# Mutating a nanobody against a Sporosarcina DUF3006 protein

The target is a DUF3006 domain-containing protein from an unclassified Sporosarcina: MQRVVTGYIDRIEEERFAVLLVKDTGEEFITDVTALPESAREGVYLTITLTDGEITQLVIDRQETEVMEQKIEEQLKKIKSRSKGSRFKRG

The starting binder is a 126-residue nanobody: QVQLQESGGGLVQAGGSLTLSCAVSGLTLSTSTMGWFRQAPGKEREFVAAIIWSSGSTYYTDSVKGRFTISRDNAKNTVFLQMNSLKPEDTAVYYCAAARAIIIGPYRYEKFYNYWGQGTQVTVSS

In silico complex, binder last:
């Protein structure tokens, strides 16, 4: 039985093991970095294909990765603006 | 809190069989990986078998393939290791282990198993 889910590389431990989190369910997968597509790194979104409970394909989702990178940049701008304003309120 | 309780160890003659059980409480097994590891005297603990709970997919170290079977009983939250055609080199303390993650690929690495049982001794006499 094949399932296709969207997830992302949450972290890479010891430069060997990638922890993947499924976007919608929070399911956690741990796999060897050698199973990752080339250029995959922490924060990259992936289309994960599971067949009979095994990963059979990992493909970088460039569009979802770029959307999330843009959202992160926008939130960082908001945080920096609020931080500058609030530090002067301490008197 | 998560608890893993092994049972079924003992003394058996070479060529014999044993079934190990591991009862699991306090863990959502549907998103987990269960494993069996063993440690012989003077050696590092080594991977024996793993099962991904949801799919039932199983994995074995080469030295036990065809002799050992990992399985689970979903209703009892219990993992089993059926050990057949036992050899003196199978003598070890056997540990049940559980991971909160579905482990695909690095299922033989202890560091990814979050919870461990106390171990049960299996001794195979020649």

Residues are numbered sequentially along each chain, not by an antibody scheme. All structures and binding effects here are computed predictions, not measurements.

The site centers on the target's strand from E27 to D32, with F17 alongside and acidic flanks at E13/E14 and D52/E54. In the starting model, the binder's CDR3 loop pairs with that strand through backbone hydrogen bonds from I102 and I104. Later CDR3 residues gather around target F17, while CDR2 reaches target D52 and E54. Each variant is built on the running best, initially this starting design.

1. I102Y changes a CDR3 residue that packs against target F29 and shares backbone hydrogen bonds with E28 and I30. With this mutation, predicted recognition of the target stays about the same. Tyrosine keeps those contacts and adds packing and a hydrogen bond with target E27, apparently for little net benefit. Isoleucine stays.

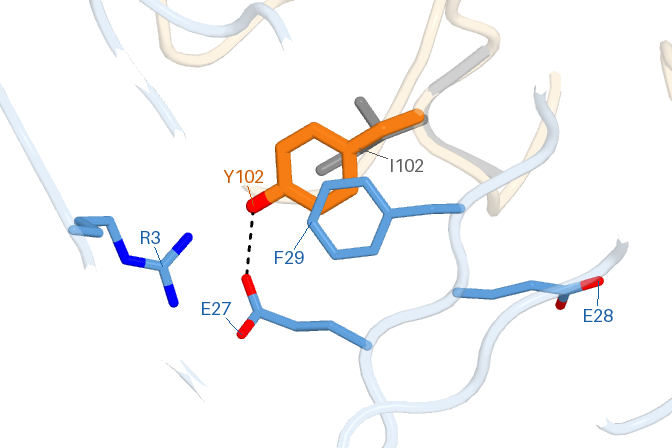
I102Y beside target R3, E27, E28 and F29, with the old side chain gray, the new one orange and target residues blue. The close-ups each come from a single predicted structure, whose polar contacts are dashed; the text goes by what most predictions agree on, which may be fewer bonds.

2. I103F enlarges a residue that only grazes target I30. In the prediction, this variant underperforms the running best. It has no reliable bound pose, so contacts cannot explain the loss.

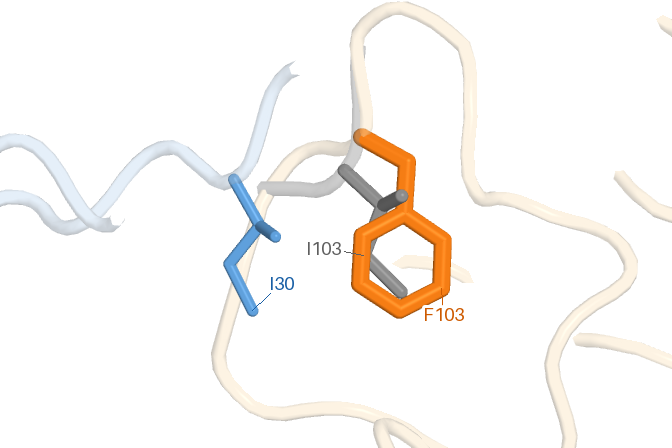
I103F beside target I30.

3. P106G removes a proline ring that rests against target F17, I30 and T31. Of the two designs, the variant is the better predicted binder by far, and it becomes the running best. Glycine hardly reaches F17, but binder G105 gains a backbone hydrogen bond to target I30, and binder I103 and I104 settle against I30 and T31, respectively. Hydrogen bonds to target T31 and R16 are lost, as is some packing with E14. Glycine's small size and backbone freedom probably let the loop pair more closely with the strand.

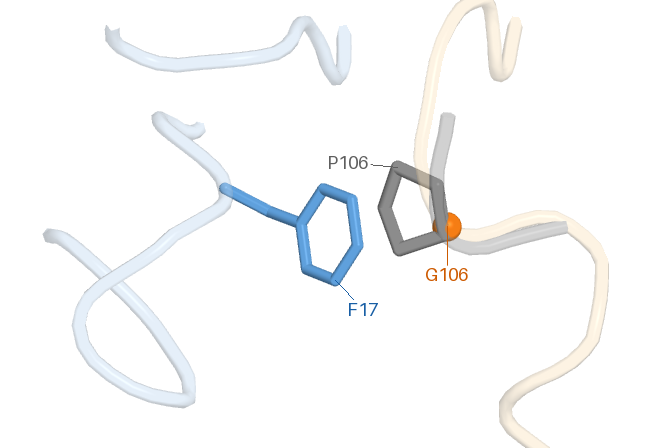
P106G beside target F17, with the old binder laid onto the new pose.

4. G106Y puts an aromatic ring where glycine just brushes target F17. If the binder takes it on, engagement is expected to be severely impaired. No dependable pose emerges; the ring may crowd the loop away from the strand.

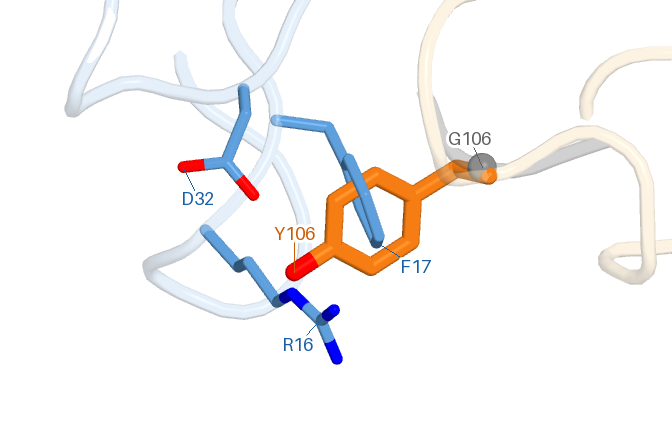
G106Y laid onto the earlier design's pose, with target R16, F17 and D32.

5. G106I gives the same glycine, at the edge of target F17, a branched aliphatic side chain. Predicted binding trails far behind that of the running best. The binder cannot be placed with confidence, though branching so near the backbone could restrict the loop's shape.

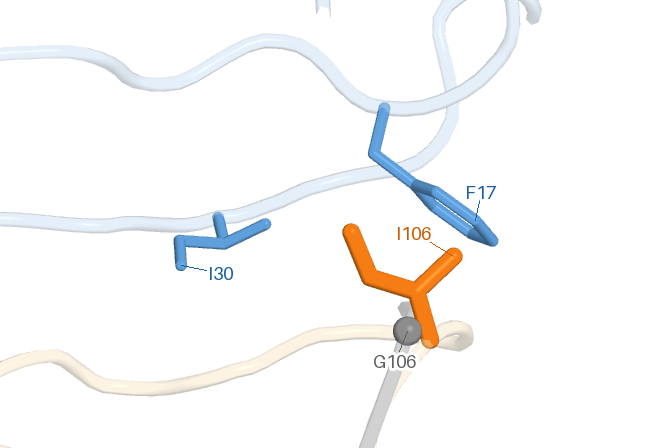
G106I laid onto the earlier design's pose, with target F17 and I30.

6. Y109F+F112M changes two CDR3 aromatics: Y109 lies against target E14 and F17, and F112 against target E13, F17 and I30. Assessed computationally, the variant greatly underperforms the running best. Its pose is uncertain, and the cost could come from losing the hydroxyl at 109, the ring at 112, or both.

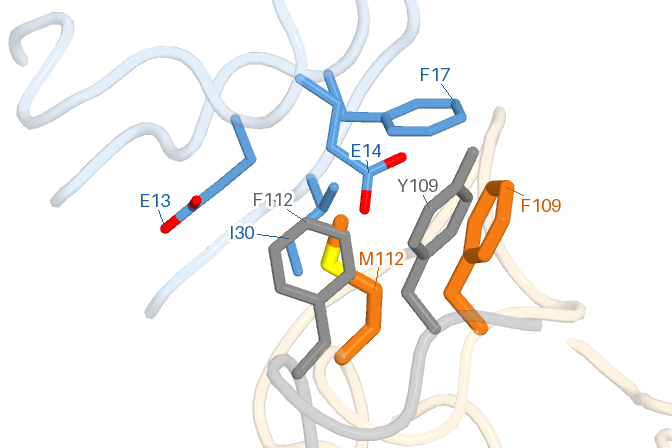
Y109F+F112M among target E13, E14, F17 and I30.

7. I102V+G106S shortens the residue that contacts target E28, F29 and I30, and adds a small polar side chain near target F17. Should both mutations be made, recognition is predicted to deteriorate sharply. Valine keeps isoleucine's contacts, serine leans on F17, and binder Y109 regains its hydrogen bond to target R16. However, the G105 backbone bond and the I103 and I104 packing that arrived with P106G all disappear. That reversal points toward serine, although this pair does not isolate it.

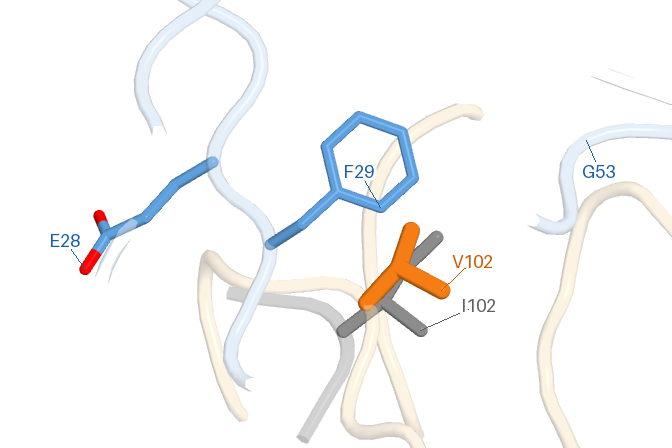
I102V beside target E28, F29 and G53.

8. F112I replaces the ring that sits against target E13, F17 and I30. The variant's computed standing is far below the running best. No trustworthy pose is found, but the result suggests that hydrophobicity alone is not enough at 112.

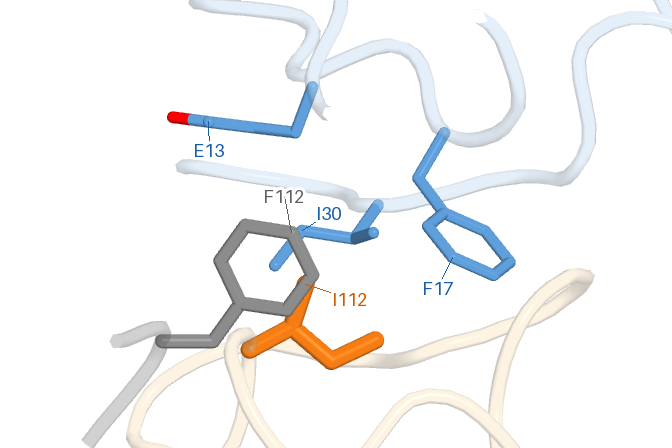
F112I among target E13, F17 and I30.

9. I104V+G106Y trims I104, which pairs with the backbone of target I30 and touches T31 and I55, and again replaces the glycine near target F17. Between the two designs, predictions favor the running best by a wide margin. The variant has no convincing pose. G106Y was very costly alone, so this says little about valine at 104.

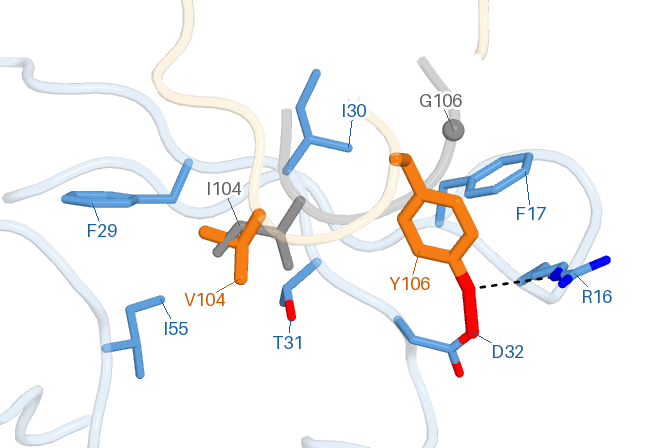
I104V+G106Y with target R16, F17, F29, I30, T31, D32 and I55.

10. I102V, now alone, removes a methyl group from the residue that rests on target F29 and pairs with E28 and I30. With this change, modelled engagement is enhanced, and the variant becomes the running best. The contacts are unchanged and do not explain the gain. The result does make G106S the likely cause of the loss in variant 7.

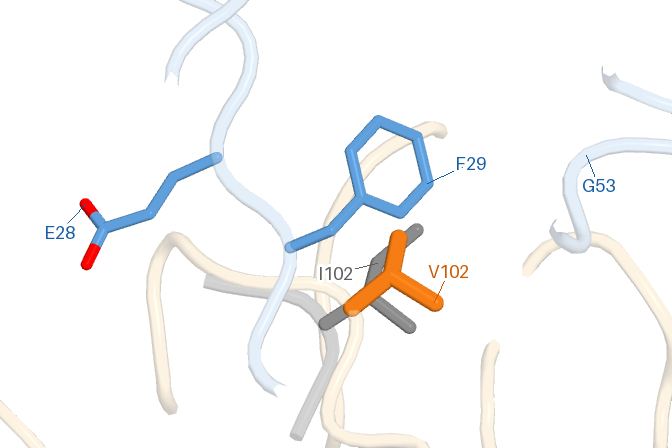
I102V with target E28, F29 and G53.

11. G106A adds only a methyl group to the glycine skimming target F17. Predicted binding falls far short of the running best, and no reliable pose results. Since even alanine is costly, the loop probably needs a backbone shape or a close approach that only glycine allows.

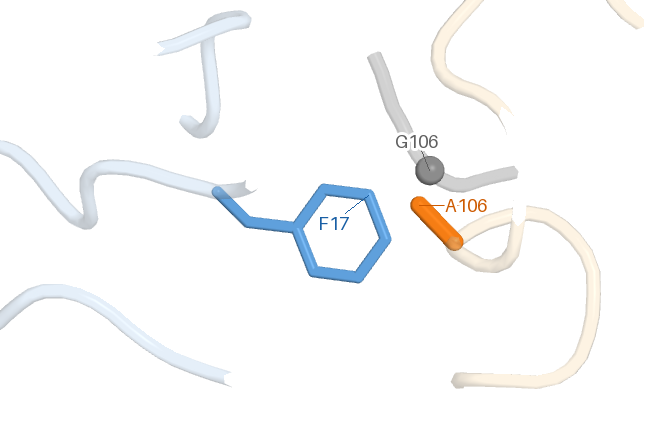
G106A beside target F17.

12. V102I+I104E restores isoleucine against target F29 and puts an acid at 104, where isoleucine pairs with target I30 and touches I55. As modelled, this binder underperforms the running best. Position 102 keeps its contacts. Glutamate keeps the I30 bond, packs against target E54 and I55, and hydrogen-bonds to the I55 backbone, but brings its negative charge close to that of E54. Repulsion may contribute, though undoing I102V could itself account for the loss.

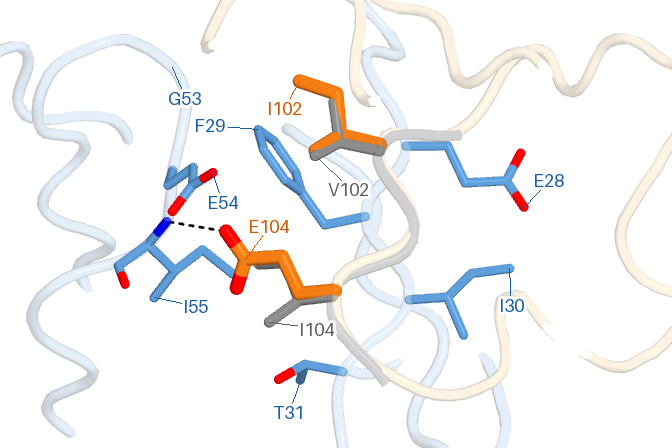
V102I+I104E with target E28, F29, I30, T31, G53, E54 and I55.

13. F112L puts leucine in place of the ring contacting target E13, F17 and I30. Should it be made, recognition is expected to deteriorate greatly. Leucine still reaches F17 and I30 but not E13, and binder K111 loses its salt bridge to E13. As F112I also suggested, the broad, flat ring seems to fill this spot in a way that aliphatic side chains do not.

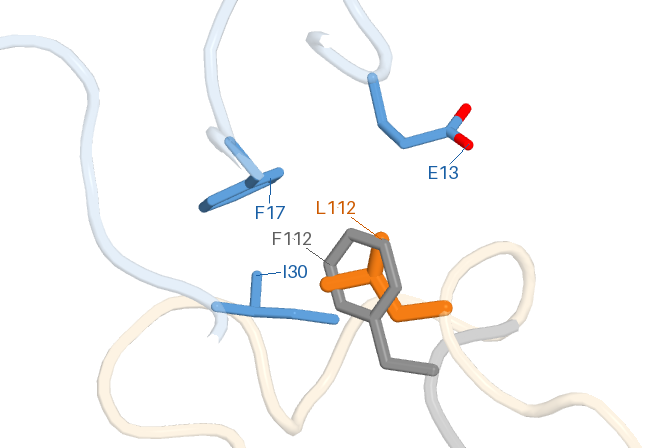
F112L among target E13, F17 and I30.

14. S57A+G105N removes a CDR2 hydroxyl that now hydrogen-bonds to target E54, and adds a side chain to the glycine paired with target I30. The pair ranks below the running best in predicted binding. Alanine makes no steady contact, while asparagine keeps the backbone bond and touches target F17, T31 and D32. Either the lost hydrogen bond or strain at 105 could be responsible.

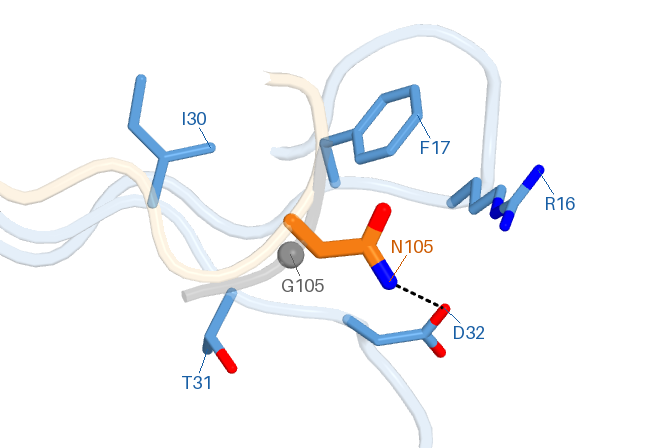
G105N with target R16, F17, I30, T31 and D32.

15. I104Q+Y109R replaces the isoleucine that pairs with target I30 and touches I55, along with the tyrosine resting on target F17. Of the two designs, the better predicted binder is the variant, which becomes the running best. Glutamine makes the contacts that glutamate did, including the hydrogen bond to the target's I55 backbone, without the negative charge. Arginine stays on F17 and adds a salt bridge to target E14. Elsewhere, binder I52 meets target E54, binder S54 bonds to the backbone of target D52, and binder K111 packs against target E13. Both mutations plausibly suit an acidic surface, but neither can be credited alone.

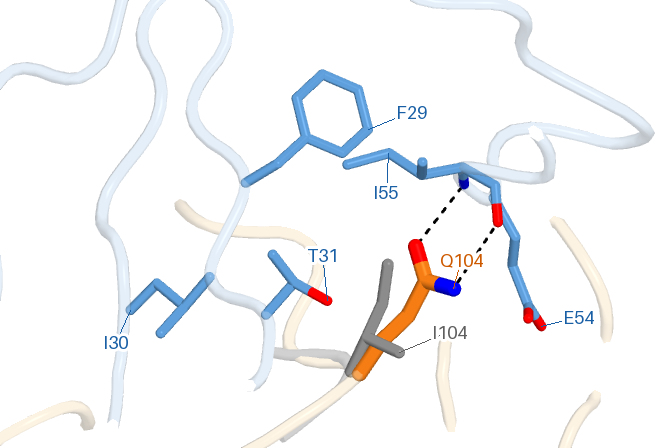
I104Q with target F29, I30, T31, E54 and I55.

16. S57F+G105I puts hydrophobic bulk in place of the serine bonded to target E54 and the glycine paired with target I30. If the binder takes on both, its engagement is predicted to be impaired. Phenylalanine touches E54 without the hydrogen bond. Isoleucine keeps the backbone bond and contacts target R16, F17, I30, T31 and D32, but binder K111 and F112 stop packing against target E13. The added bulk may shift the loop, although the effects at 57 and 105 again cannot be separated.

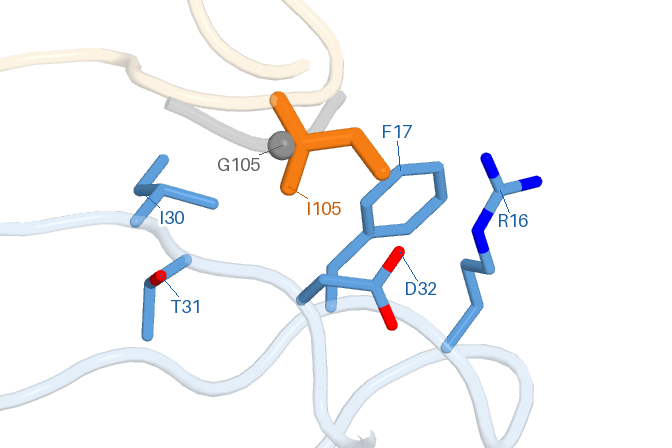
G105I with target R16, F17, I30, T31 and D32.

The best design overall carries I102V+I104Q+P106G+Y109R. Its interface is confidently modelled, and it is predicted to bind far better than the start.

Its sequence is: QVQLQESGGGLVQAGGSLTLSCAVSGLTLSTSTMGWFRQAPGKEREFVAAIIWSSGSTYYTDSVKGRFTISRDNAKNTVFLQMNSLKPEDTAVYYCAAARAVIQGGYRREKFYNYWGQGTQVTVSS

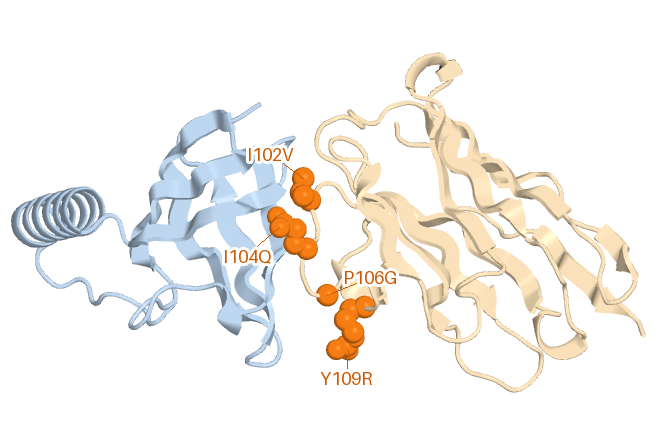
The final complex, with the target pale blue, the binder pale orange and the side chains that differ from the start as orange spheres.

Against this target, the predictions favor a CDR3 that lies close along the exposed strand, with binder residues 102, 104 and 105 making backbone hydrogen bonds to target I30, and 102 also to E28. Glycine at binder 106 appears central to that fit, since proline, alanine, isoleucine and tyrosine all fare far worse, as serine apparently does. At 102, valine is preferred to isoleucine over target F29, and tyrosine offers no gain. At 112, the predictions favor keeping phenylalanine against target E13, F17 and I30.

On the acidic flanks, they favor hydrogen-bond donors and positive charge. Binder Q104, which helps as a pair with R109, bonds to the target's I55 backbone, while binder R109 and K111 form salt bridges at target E13/E14 and the CDR2 serines bond to target D52 and E54. The predictions argue against any side chain at 106, aliphatic replacements at 112, and giving up S57 while enlarging G105. More tentatively, they discourage an acid at 104, next to target E54.